Side-chain replacements in a nanobody against ribosomal protein uS4

The target was bacterial small ribosomal subunit protein uS4.

Target sequence: MAHYSGPRLRKVRALGVSLPGLTHKEPDKRKLPPGEAGSQHRRRRLSTYRMQLTEKQKIRFNYGLSEKQLRNYYEEAARHTGETGKIMLQLIERRLDNIVARSGFVSTIPAARQLVAHGHVTVNGRRVDIPSYLVGVGDVVSLREKSRDLKVVVDNIAQGRGIGVPAFLEVDPMNRKVFVKALPSREDIPLDVQERMVVEFYSK

Starting nanobody, numbered sequentially along the chain: QLQLVESGGGLVQAGGSLRLSCTASGSTFGMGWFRQGPGKEREFVAYILDDGIWTYYADSVKGRFTISRDNAKNTLYLQMNSLKSEDTAVYYCAAVSLSNGIRHVWGKGTRVTVSS

All structures and binding effects were predicted by computation, and none was measured.

Mutant 1. Y47K replaced a binder tyrosine that lay against target V140 and F179 and hydrogen-bonded to the backbone of G138. In a word, predicted binding was worse than for the parent, here the starting design. No reliable pose emerged, but a charged lysine probably suited this nonpolar patch less well than a ring did. The parent was kept.

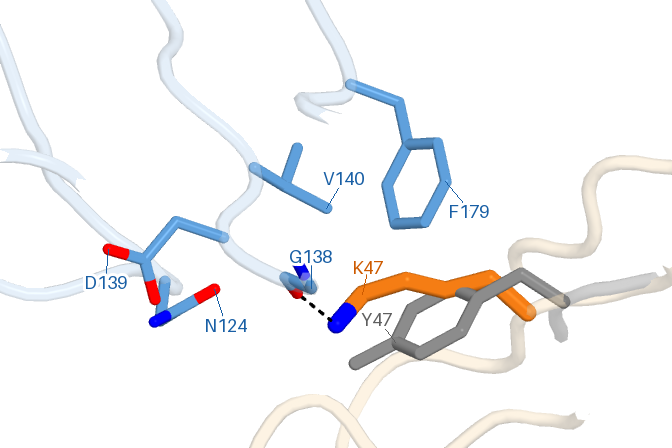
Y47K is shown with target N124, G138, D139, V140 and F179, the old side chain in gray, the new one in orange and the target residues in blue. In every panel, a dashed line is a polar contact in that particular model; a bond that most other predictions lack is treated as absent in the text.

Mutant 2. S99E put an acidic side chain on the binder where serine only grazed target R126. The mutant's predicted binding roughly paralleled the parent's. Its placement was uncertain, leaving no evidence that the glutamate paired with the arginine, and S99 was retained.

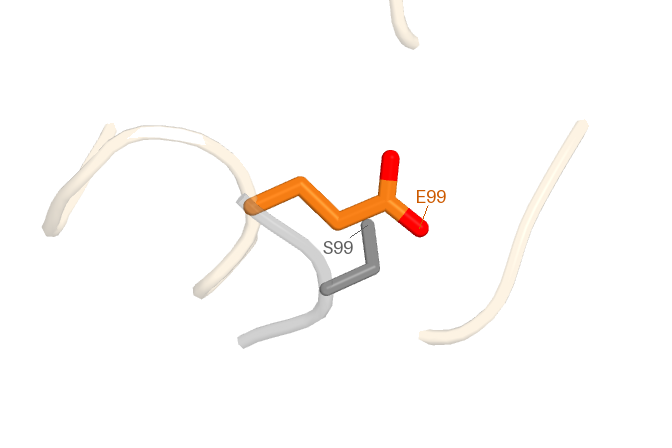
S99E is shown with no target residue near enough to be drawn.

Mutant 3. F29L+H104T altered two binder contacts: F29 rested on the target loop at N124 and G125, and H104 hydrogen-bonded to target D139. In the prediction, the pair seemed unfavorable to binding, and it was dropped. The complex could not be modelled with confidence, and the loss of either ring, or both, may have been responsible.

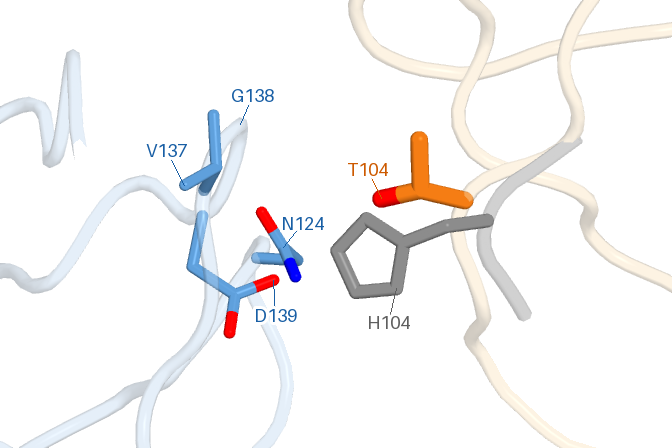
H104T is shown with target N124, V137, G138 and D139, the mutant laid onto the parent's pose.

Mutant 4. F29Y+Y56H added a hydroxyl to the ring lying on target N124 and G125, and put a smaller ring where Y56 met target E170 and F179. The predicted effect on binding was strongly favorable, and this mutant became the parent. Y29 kept both loop contacts, while H56 touched E170 but no longer F179. These contacts did not explain the gain, and neither replacement could be credited alone.

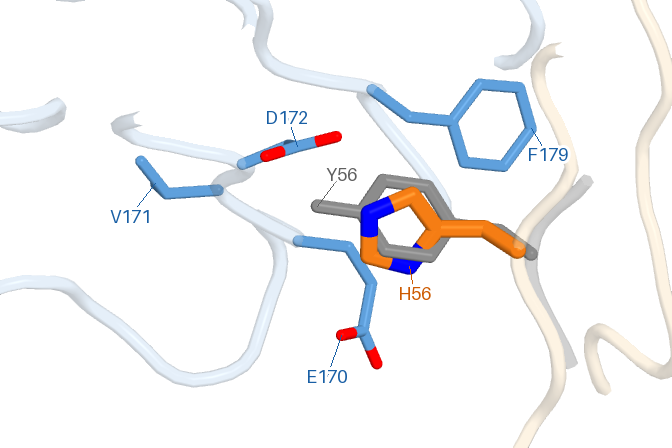
Y56H is shown with target E170, V171, D172 and F179.

Mutant 5. Y29S+V96S shortened two binder side chains that touched target N124, with Y29 also covering G125. Summed up briefly, predicted binding was far worse, so the parent stood. There was no dependable pose, though two small polar residues plausibly offered the target loop too little surface.

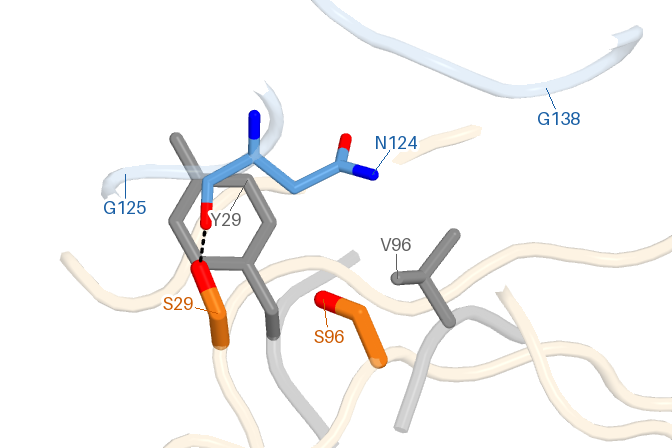
Y29S+V96S is shown with target N124, G125 and G138.

Mutant 6. V96T exchanged the binder valine beside target N124 for a residue of similar shape bearing a hydroxyl. The mutant far outperformed the parent in predicted binding and took its place. T96 still touched N124, but contacts shifted elsewhere. The backbones of binder S99 and G101 gained hydrogen bonds to target R126, and H56 reached target F179. Binder Y47 and H104 lost their hydrogen bonds to the target, and L98 no longer rested against R126. Threonine may have suited its polar neighbor while letting the nanobody settle differently.

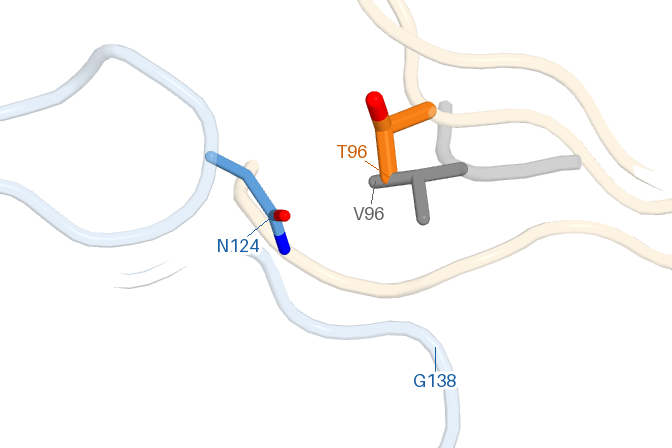
V96T is shown with target N124 and G138.

Mutant 7. H104K put a long, positively charged side chain where histidine lay against target G138. Placed in the parent, it appeared highly unfavorable to predicted binding and was set aside. K104 touched target V137 and G138 and hydrogen-bonded to the V137 backbone, and binder I102 reached target Y133. However, H56 left target F179, and G101 lost its bond to target R126. The new contacts apparently did not repay these losses and that of the ring.

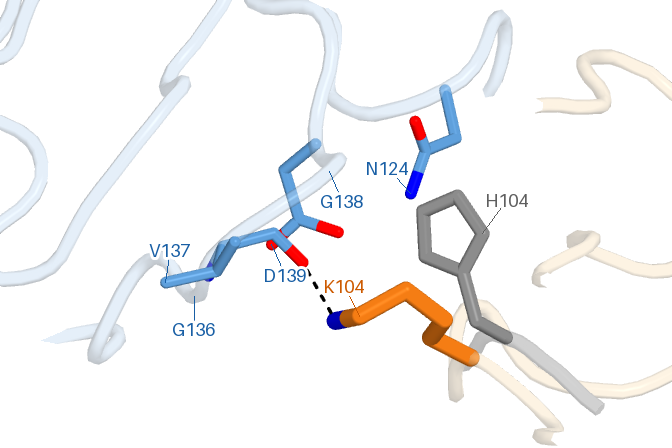
H104K is shown with target N124, G136, V137, G138 and D139.

Mutant 8. W54T removed a binder tryptophan that spanned target strand residues V140, K177 and F179 and hydrogen-bonded to D172. The computed verdict was strongly unfavorable, and W54 stayed. No trustworthy pose resulted, but threonine was probably too short to reproduce either the packing or the bond.

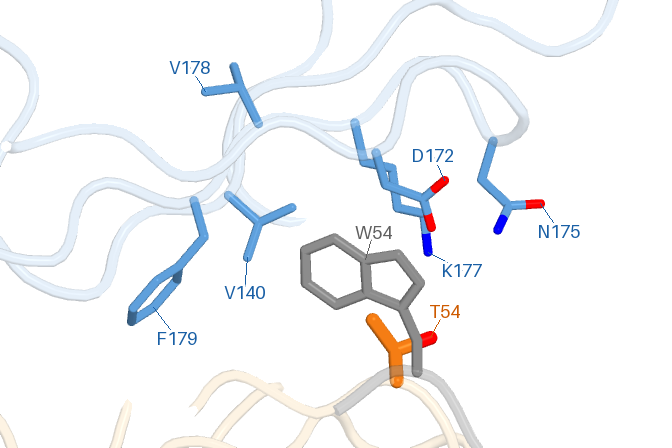
W54T is shown with target V140, D172, K177 and F179.

Mutant 9. W54S placed a still smaller residue at the same site, facing target V140, D172, K177 and F179. In short, predicted binding was far worse than the parent's, and the mutant was discarded. Its pose was unresolved. Together, the two mutants suggested that a small hydroxyl side chain could not stand in for the broad indole ring.

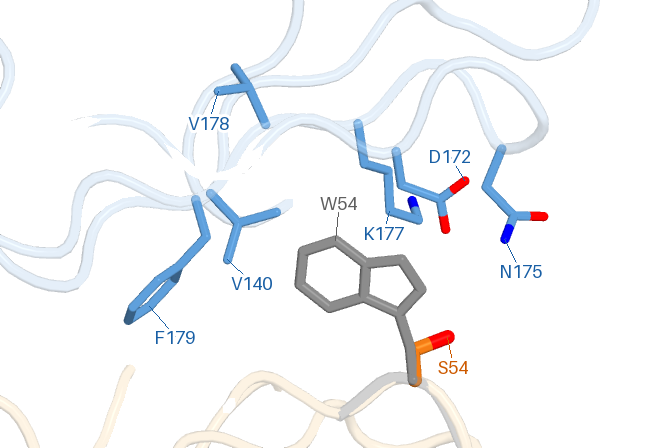
W54S is shown with target V140, D172, K177 and F179, the mutant laid onto the parent's pose.

Mutant 10. Y29N+G101R replaced the binder ring on target N124 and G125, along with a glycine whose backbone bonded to target R126. The mutant's predicted binding fell far below that of the parent, which was kept. No convincing pose was found. Loss of the ring, reduced backbone freedom or repulsion between the arginines could each have contributed.

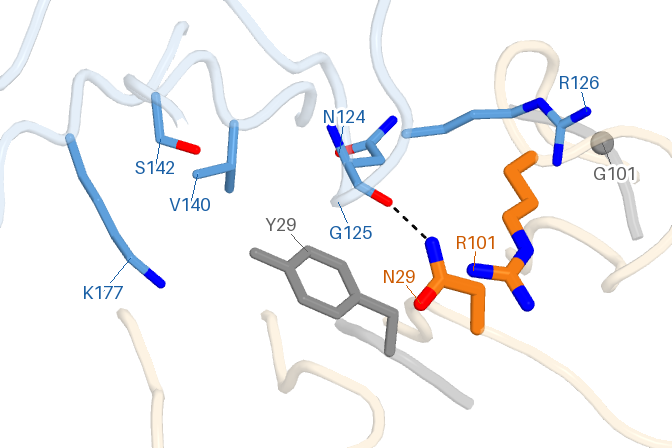
Y29N+G101R is shown with target N124, G125, R126 and V140.

Mutant 11. T96Y+I102W enlarged two binder residues. T96 touched target N124, while I102 lay against target V123, N124 and R126 and bonded to N124 through its backbone. The pair seemed very unfavorable to modelled binding and was not carried forward. Crowding around N124 was a reasonable guess, although the pose was uncertain and the two effects could not be separated.

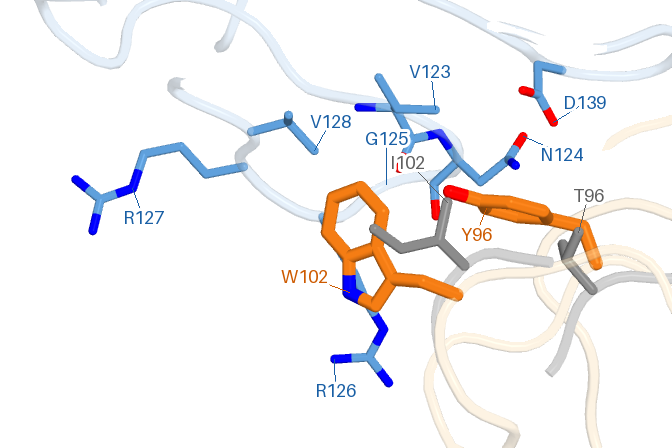
T96Y+I102W is shown with target V123 through V128 and D139, the mutant laid onto the parent's pose.

Mutant 12. Y29N alone replaced the binder tyrosine covering target N124 and G125. Its predicted effect was strongly unfavorable, so Y29 remained. The mutant had no reliable pose, but it showed that this replacement could do great harm without G101R. A flat ring probably covered the loop backbone at G125 in a way that a short amide could not.

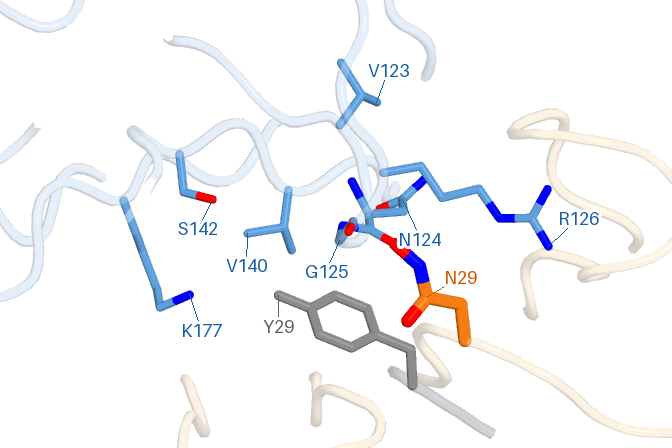
Y29N is shown with target V123, N124, G125, R126 and V140.

Mutant 13. Y47F removed the hydroxyl from the binder ring resting on target V140 and F179. In a word, predicted binding was better, and the mutant became the parent. F47 kept both contacts, Y29 reached target V140, and salt bridges joined binder D59 to target K181 and binder K62 to target E170. The tyrosine's bond to target G138 had already disappeared with V96T, so the hydroxyl may have been an unpaired polar group at a nonpolar site.

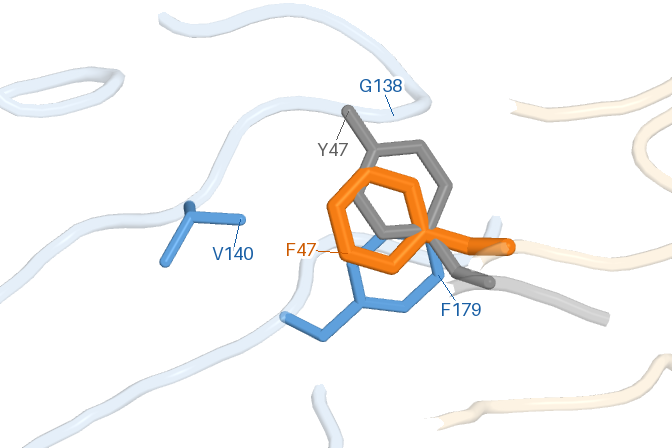
Y47F is shown with target G138, V140 and F179.

Mutant 14. H104G removed a side chain that, in the current parent, touched target G138 and D139 and hydrogen-bonded to the G138 backbone. The mutant greatly underperformed the parent in computed binding, and H104 was retained. G104 made no lasting contact with the target. Both salt bridges also vanished, as did a hydrogen bond from binder H56 to target E170, suggesting that H104 helped to position distant parts of the interface.

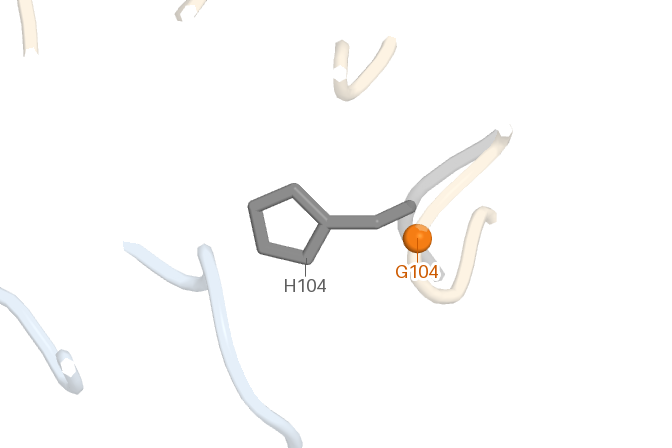
H104G is shown with the parent laid onto the new pose and no target residue near enough to be drawn.

Mutant 15. Y29K substituted lysine for the binder tyrosine that now touched target N124, G125 and V140. In this parent it appeared strongly unfavorable to predicted binding and was rejected. No firm pose emerged, but a long, flexible, charged chain was presumably a poor substitute for an aromatic face.

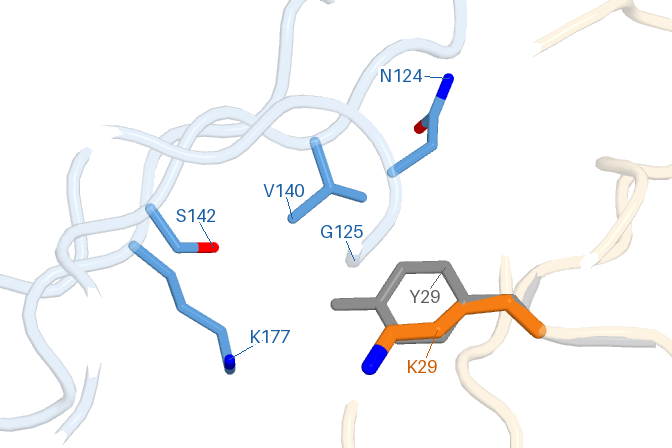
Y29K is shown with target N124, G125, V140, S142 and K177, the mutant laid onto the parent's pose.

Mutant 16. F47A cut the binder side chain on target V140 and F179 back to a methyl group. The prediction for binding was very unfavorable, and the parent was kept. Although the pose was uncertain, the result implied that the patch needed bulk as well as nonpolar character.

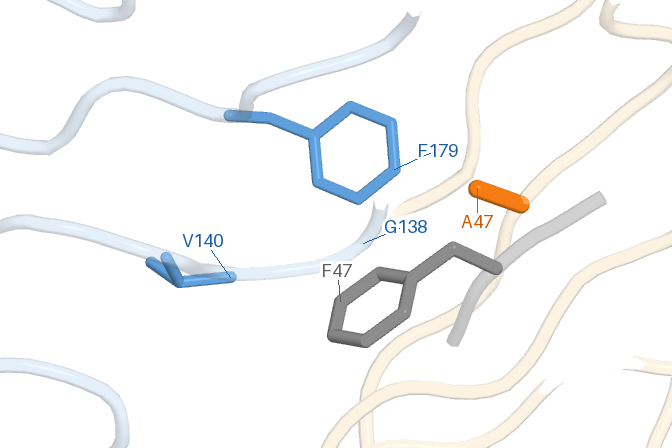
F47A is shown with target G138, V140 and F179.

The best design overall was mutant 13, which carried F29Y+Y47F+Y56H+V96T. It was predicted to bind far better than the starting nanobody, and its interface was modelled with confidence.

Final sequence: QLQLVESGGGLVQAGGSLRLSCTASGSTYGMGWFRQGPGKEREFVAFILDDGIWTHYADSVKGRFTISRDNAKNTLYLQMNSLKSEDTAVYYCAATSLSNGIRHVWGKGTRVTVSS

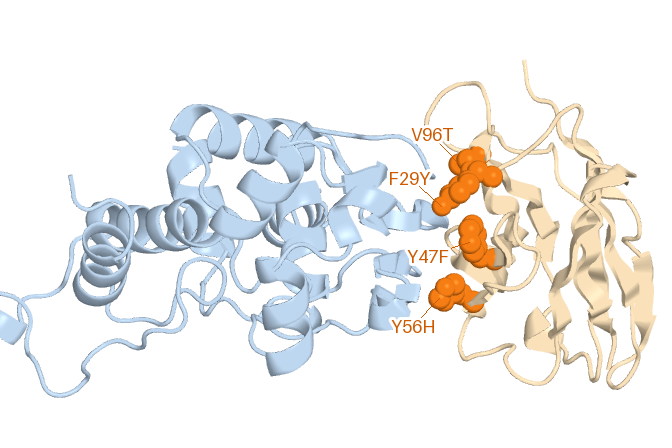
The whole final complex is shown with the target in pale blue, the binder in pale orange and the side chains that differ from the start as orange spheres.

The predictions favored a binder that laid aromatic rings across the target's strands and neighboring loop. Binder position 47 did best with phenylalanine on target V140 and F179, position 54 with tryptophan on the same patch and bonded to target D172, and position 29 with tyrosine over target N124 and G125. Histidine at 56, facing target E170, was favored together with Y29 but was never tested separately. Compact polar residues suited two other sites: threonine at 96 beside target N124, and histidine at 104 against target G138 and D139. Backbone hydrogen bonds from binder S99 and I102 and salt bridges from D59 and K62 supplemented these contacts. The predictions argued against small residues at 29, 47, 54 and 104, against lysine at 29, 47 and 104, and against placing large rings at both 96 and 102.